Engineer: The surface this nanobody covers is a largely helical patch of charged, polar and hydrophobic side chains on a SAM domain-containing protein from Percomorphaceae.

Target: EAHQENAKSVQTEASEQSPKNWDESEVSTWLKSIGVKKQYIEKLYEEEVDGQILLALNEDFLKTKICMKAGPALLIIQKRDELLNSLEKPLEKKNMHATVCGHHDSLR

Starting nanobody: DVQLQASGGGSVQAGGSLRLSCVASQNIEDLLAMGWYRQVPGSQRERVALIHGERIRYAGSVEGRFTISRDNAKNSIYLQMNNLKPEDSAVYYCRADDYRAYWGQGTQVTVSS

Modelled complex:
């Protein structure tokens, strides 16, 4: 179902192949798409967080400089890391990564 | 989805003025940002002016000459372009940001020496 075969192509293969090339506005729209409240998005825009800075953010910066609560801060970090991980893996449609005998050693 | 309709382009001699308008299909107070970009053939679109929340930012090349404004009652933004230079010749696009970027149709601005 689901349009999962190459649905990843919907994730901005053109100008946004890598978050490192995003400007501040592109970061803002991505933040809204993952559920960040507008007030935090506006503060991040005011601090000129572009894609390179997004990739360098840590939870402490978000909580201390943006005064963001821990939940939203962790969300941003988690979703950013998920985005970067999906860009590194050649996501063959539904390749379903048959894990080796159910062991998770393939994580490293 | 946000639909945007830009207008107001035209031809003018250097030093002249033009005013662009962009009407959105929904309440622009609900959007993250609206602004103007321009593109010369063979180049990428460049940001000209942007309203994001309460902040207005301009490209350095137009600062002091262009003014972006917003009229919430008309769901519109405007770009007043004064002291136009031949380098300002381009197709101008209105953009809105919400869950993603939305683009209007371009309007041509041509500034002749």
């Amino acid at each position: 179902e689901a349009h999962q075969e190459n649905a990843k192509s919907v994730q901005t293969e053109a100008s946004e192949q890598s978050p490192k090339n995003w400007d501040e506005s592109e970061v803002s729209t991505w933040l809204k798409s993952i559920g960040v409240k507008k007030q935090y998005i506006e503060k991040l825009y005011e601090e000129e967080v572009d894609g390179q800075i997004l990739l360098a953010l840590n939870e402490d910066f978000l909580k201390t400089k943006i005064c963001m609560k821990a939940g939203p801060a962790l969300l941003i970090i988690q979703k950013r890391d998920e985005l970067l991980n999906s860009l590194e893996k050649p996501l063959e449609k539904k390749n379903m990564h048959a894990t080796v005998c159910g062991h998770h050693d393939s994580l490293r | 989805d946000v639909q945007l309709q830009a207008s107001g382009g035209g031809s003018v001699q250097a030093g002249g003025s033009l005013r662009l308008s962009c009407v959105a299909s929904q309440n622009i107070e609900d959007l993250l940002a609206m602004g103007w970009y321009r593109q010369v053939p063979g180049s990428q679109r460049e940001r000209v002016a942007l309203i994001h929340g309460e902040r207005i930012r301009y490209a350095g090349s137009v600062e002091g000459r262009f003014t972006i404004s917003r009229d919430n009652a008309k769901n519109s933004i405007y770009l007043q372009m004064n002291n136009l230079k031949p380098e300002d010749s381009a197709v101008y696009y209105c953009r809105a940001d919400d869950y993603r970027a939305y683009w209007g149709q371009g309007t041509q601005v041509t500034v002749s020496s």

How do they meet?

Analyst: The structures and binding changes are all computed, with nothing measured. Numbering runs sequentially along each chain, without an antibody scheme. The binder's CDR1 lies against target S28, T29, K32, K38 and I41. CDR2 meets target S28, Y45 and E46, while CDR3 covers target T29 and K32.

Engineer: What does L50E/R57V in CDR2 do to the starting design?

Analyst: It is predicted to bind much more weakly. Binder L50 grazes target S25 and Y45, and binder R57 rests on Y45, but the variant has no reliable pose. Adding a negative charge while removing a positive one may suit this acidic neighbourhood poorly, though the two effects cannot be separated. The start remains the current lead.

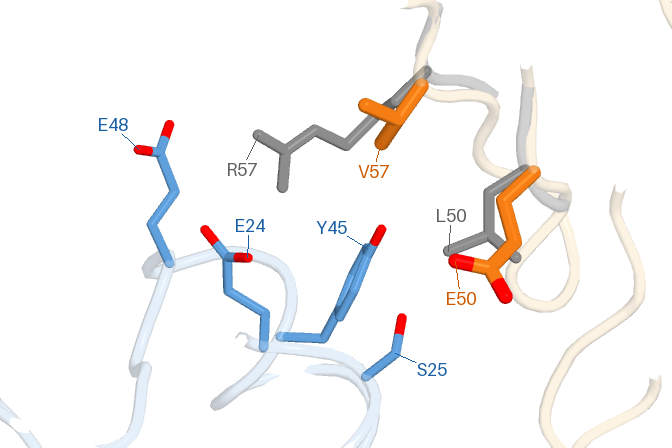
L50E/R57V near target E24, S25, Y45 and E48, with old side chains in gray, new ones in orange and target residues in blue. Here and below, any dashes link polar atoms that lie close in one sampled model; the description keeps to bonds found in a majority of the models.

Engineer: And D97T/Y99L in CDR3?

Analyst: Predicted binding is far weaker, so the pair is dropped. In the current lead, binder D97 lies against target T29 and binder Y99 against target K32. The variant cannot be placed with confidence, which leaves it unclear whether losing the carboxylate or the aromatic ring matters more.

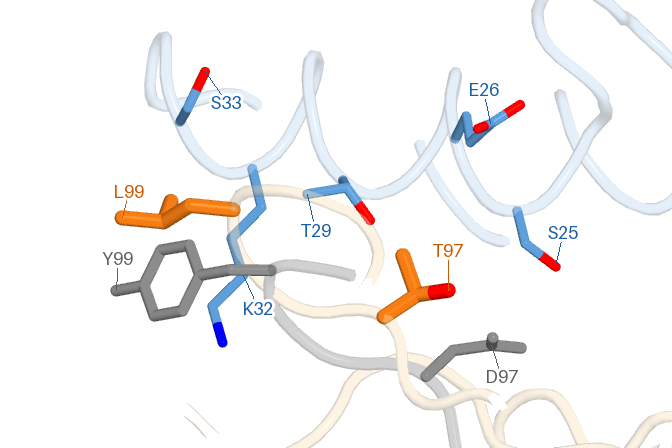
D97T/Y99L beside target S25, E26, T29, K32 and S33.

Engineer: What about R57T alone, in CDR2?

Analyst: Predicted binding is essentially unchanged, and the current lead stays. The short threonine gives up arginine's contact with target Y45, while the binder shifts and its framework W103 meets target Q11. Arginine therefore seems dispensable here, perhaps because the new contact compensates.

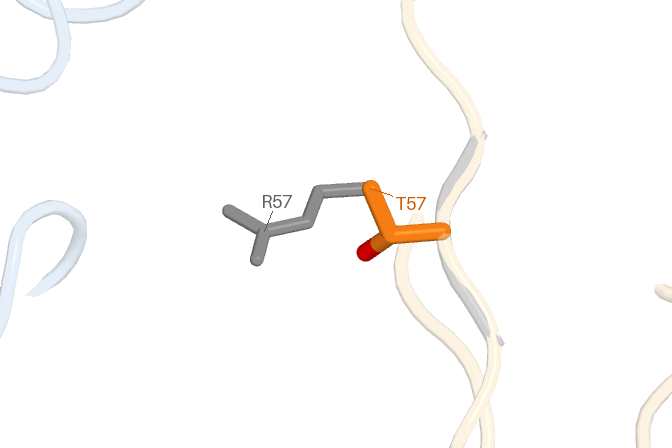
R57T, with no target residue near enough to draw.

Engineer: How does L50I/R57M fare in the same loop?

Analyst: It is expected to bind about as well as the current lead, and is not kept. Binder I50 brushes target S25 and Y45 as leucine does, and methionine's long chain takes over the packing on Y45. Binder R55 gains a salt bridge to target E48, without evident benefit.

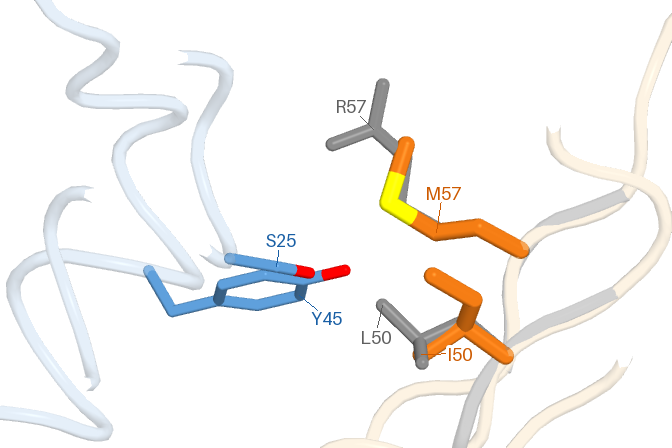
L50I/R57M next to target S25 and Y45.

Engineer: What happens with H52F, also in CDR2?

Analyst: This replacement is expected to hurt and is set aside. Binder H52 hydrogen-bonds to target S28 and sits against S28 and Y45. Phenylalanine keeps a ring but cannot make that bond, which may matter in this design, although no dependable pose is available to confirm it.

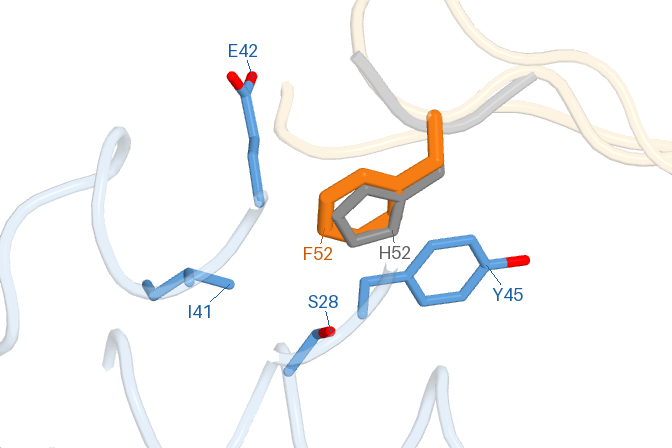
H52F among target S28, I41, E42 and Y45.

Engineer: And D98I in CDR3?

Analyst: The variant is predicted to bind far more weakly, so D98 stays. That binder aspartate lies against target K32 and forms a salt bridge with it. Isoleucine offers the lysine no opposite charge, and no convincing pose emerges. Since this is a lone replacement, it suggests that the charge pair is an anchor.

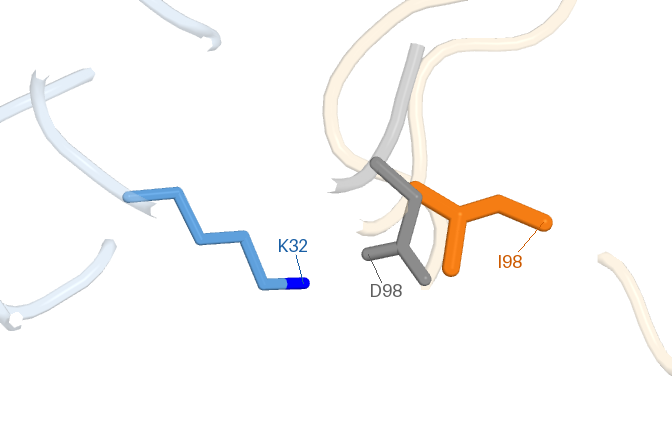
D98I facing target K32.

Engineer: What if H52F is paired with a CDR3 replacement, as H52F/R100Q?

Analyst: Predicted binding is weaker than for the current lead, and neither is adopted. Binder R100 only skims target T29, and phenylalanine again removes the group that bonds to target S28. The pose is uncertain, and the result resembles H52F alone, so glutamine brings no apparent rescue.

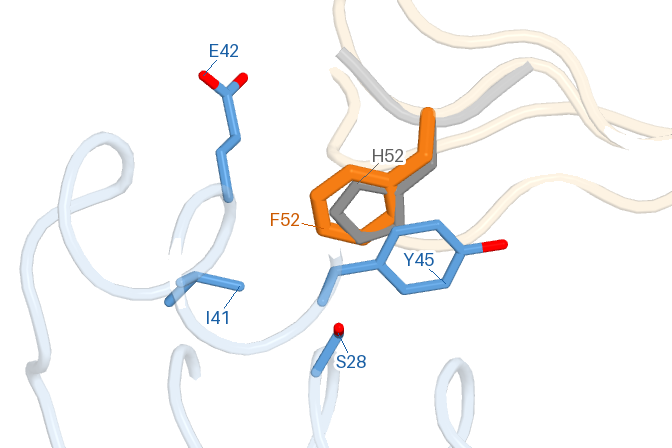
The H52F site of H52F/R100Q, with target S28, I41, E42 and Y45.

Engineer: What does A101I do in CDR3?

Analyst: It is predicted to bind more tightly and becomes the current lead. Alanine makes no lasting contact, whereas isoleucine reaches target T29, plausibly finding a nonpolar partner in its methyl group. The binder also shifts: its D97 eases off T29, its H52 hydrogen-bonds to target E42, and its R57 bonds to the backbone of target Y45. That rearrangement may supply part of the gain.

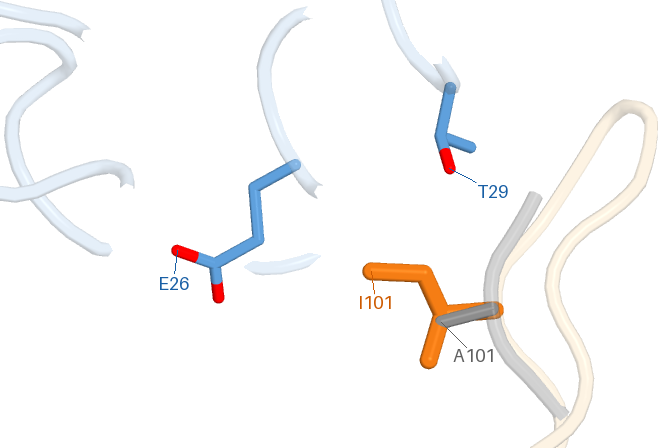
A101I beside target E26 and T29.

Engineer: With I101 in place, what about D30Q in CDR1?

Analyst: Predicted binding hardly moves, so D30 is retained. Either side chain only grazes target K32, suggesting this charge contributes little. The pose adjusts, with binder H52 meeting target S25 and binder R57 hydrogen-bonding to target Y45, to no net effect.

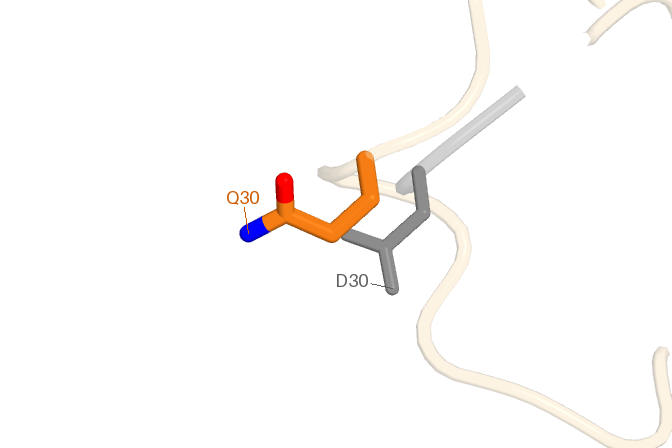
D30Q, with no target residue within drawing range.

Engineer: How about R100N/I101K in CDR3?

Analyst: The pair is expected to hurt badly and is discarded. Binder R100 has just glancing contact with target Q11 and T29, while binder I101 packs against T29. Putting a charged lysine in that packing position is a plausible cause, but with two replacements and no trustworthy pose, it remains an inference.

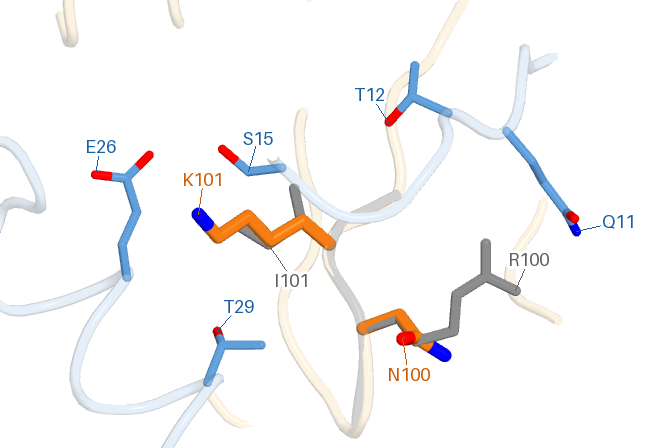
R100N/I101K near target Q11, T12, S15, E26 and T29.

Engineer: And L32W/Y102L, spanning CDR1 and CDR3?

Analyst: Predicted binding is much weaker, and the current lead holds. Binder L32 rests on target S28 and K32, and tryptophan extends to K38 and I41 too, while binder L102 largely loses tyrosine's contact with target Q11. In the shifted pose, binder Y37 hydrogen-bonds to target D23, and binder D97 to target S25 and T29, but binder H52 loses its bonds to target S28 and E42. The bulky ring may be displacing CDR2, though Y102L could also contribute.

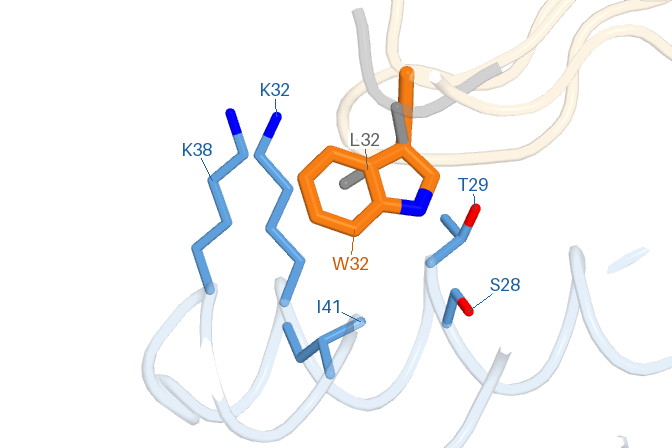
The L32W site of L32W/Y102L, with target S28, T29, K32, K38 and I41.

Engineer: What comes of H52V/D97L, in CDR2 and CDR3?

Analyst: It is predicted to bind more weakly and is not carried forward. Binder V52 touches target E42 and Y45 but lacks histidine's hydrogen bonds and its reach to S28. Binder L97 sits closer against target S25 and T29 than aspartate does. As the pose moves, binder R47 and R57 lose salt bridges to target E24, and R57 releases the Y45 backbone. New contacts from R57 to target E48 and binder Y99 to target S33 apparently fail to compensate.

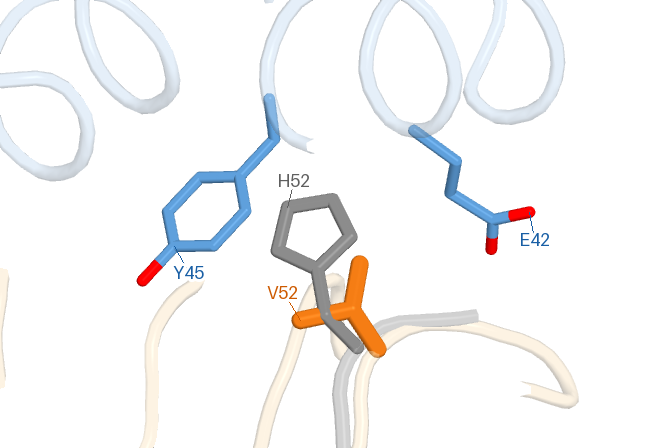
The H52V site of H52V/D97L, with target E42 and Y45.

Engineer: Across the same loops, what about H52F/Y99E?

Analyst: Predicted binding is stronger, making this the current lead. Binder F52 packs against target S28, E42 and Y45 without histidine's hydrogen bonds. Binder E99 keeps the contact with target K32 and adds S33, and its negative charge could suit that lysine. Yet the shifted pose loses the same E24 bridges and Y45 backbone bond as in the previous round, so contacts explain the gain poorly. H52F is unfavorable alone in the starting design, so its effect may depend on E99, I101 or both.

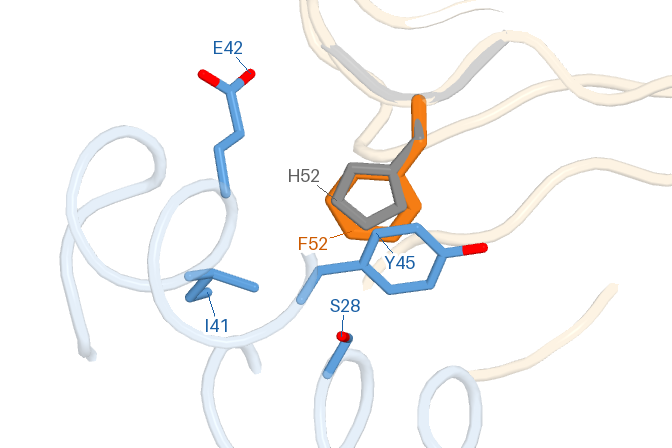
The H52F site of H52F/Y99E, with target S28, I41, E42 and Y45.

Engineer: Building on that, what does G53S/D97N do in those loops?

Analyst: It is expected to help, and both replacements join the current lead. Binder G53 scarcely reaches target E42, but serine hydrogen-bonds to it. Binder N97 turns simple packing on target T29 into hydrogen bonds with T29 and the S25 backbone. Both add donors where the target offers oxygen atoms, so either may be responsible. The binder also resettles, its R57 bridging to target E24 and resting on Y45, and its R95 bridging to target E26. Binder E29 and L31 lose their backbone bonds to target K38.

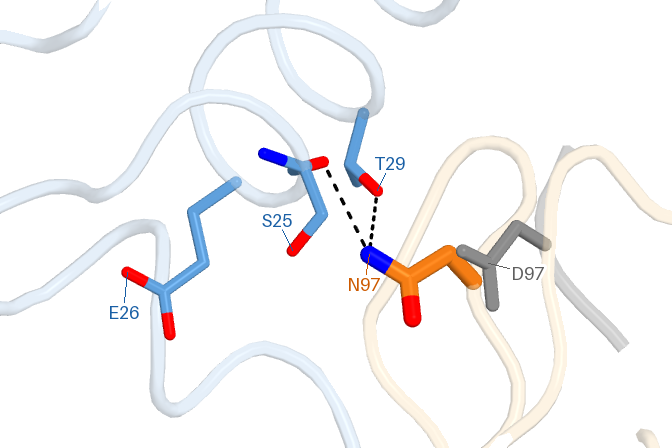
The D97N site of G53S/D97N, with target S25, E26 and T29.

Engineer: What about L32F in CDR1?

Analyst: This variant is predicted to bind more weakly, so leucine stays. Phenylalanine keeps contact with target S28 and K32 but trades K38 for T29. Elsewhere, binder W103 loses its backbone hydrogen bond to target V10. Together with the tryptophan result, this suggests that a large, rigid ring fits less well than leucine.

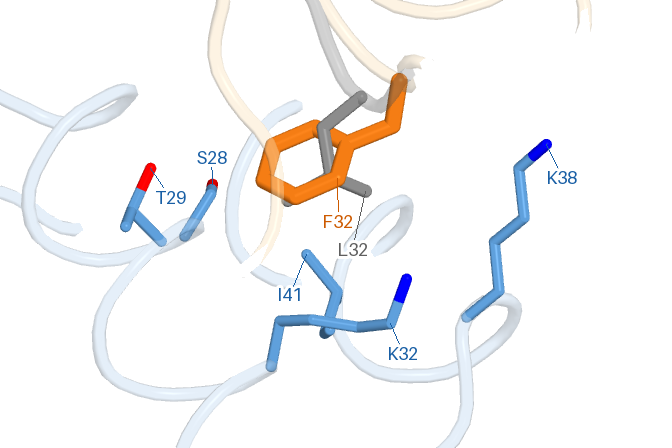
L32F among target S28, T29, K32, K38 and I41.

Engineer: And D30N/R55Y, in CDR1 and CDR2?

Analyst: Predicted binding is weaker, and the current lead is kept. Binder N30 loses aspartate's faint contact with target K32. Binder Y55 lies against target Y45 and E46, but swaps arginine's salt bridge to E46 for a hydrogen bond. The pose shifts, and the bond from binder W103 to target V10 disappears. Given the earlier neutral D30Q, the lost charge pair is the likelier cause, though it is not isolated.

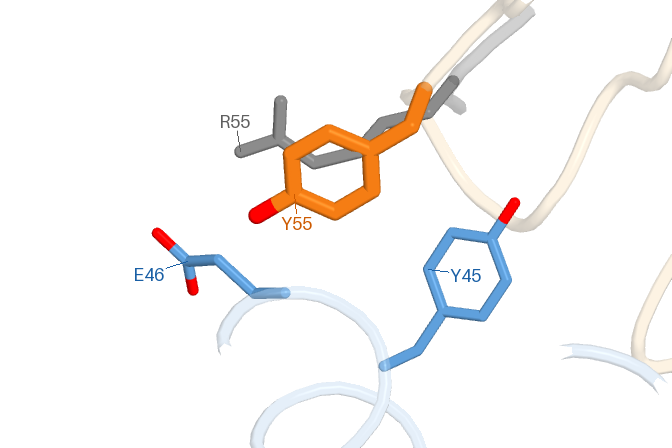
The R55Y site of D30N/R55Y, with target Y45 and E46.

Engineer: Which design comes out best overall?

Analyst: The one carrying H52F/G53S/D97N/Y99E/A101I. It is predicted to bind far more tightly than the start, with moderate confidence in its modelled interface.

Final nanobody: DVQLQASGGGSVQAGGSLRLSCVASQNIEDLLAMGWYRQVPGSQRERVALIFSERIRYAGSVEGRFTISRDNAKNSIYLQMNNLKPEDSAVYYCRANDERIYWGQGTQVTVSS

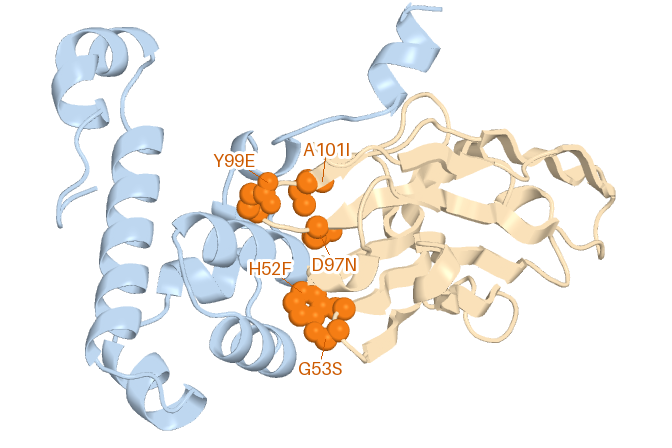
The whole final complex, with the target in pale blue, the binder in pale orange and the side chains that differ from the start as orange spheres.

Engineer: So what does this target want from a binder?

Analyst: The predictions favor opposite charges facing its charged residues, most clearly binder D98 against target K32, and probably binder R55 against target E46. They favor moderately sized aliphatic side chains at binder 32, over target S28, K32 and K38, and at binder 101, against target T29. Small hydrogen-bond donors at binder 53 and 97 are favored as a pair, serving target E42, S25 and T29. Phenylalanine at binder 52 suits target S28, E42 and Y45, but is favored only in designs that also carry E99 and I101. The framework contributes in the final model too, with binder W103 bonding to the backbone of target S9 and V10.

Binder 30 and 57 tolerate some variation, though R57 ends up paired with target E24. The predictions argue against removing the charge at binder 98 or putting aromatic rings at 32 and, less certainly because those replacements come in pairs, against glutamate at 50, tyrosine at 55 and lysine at 101.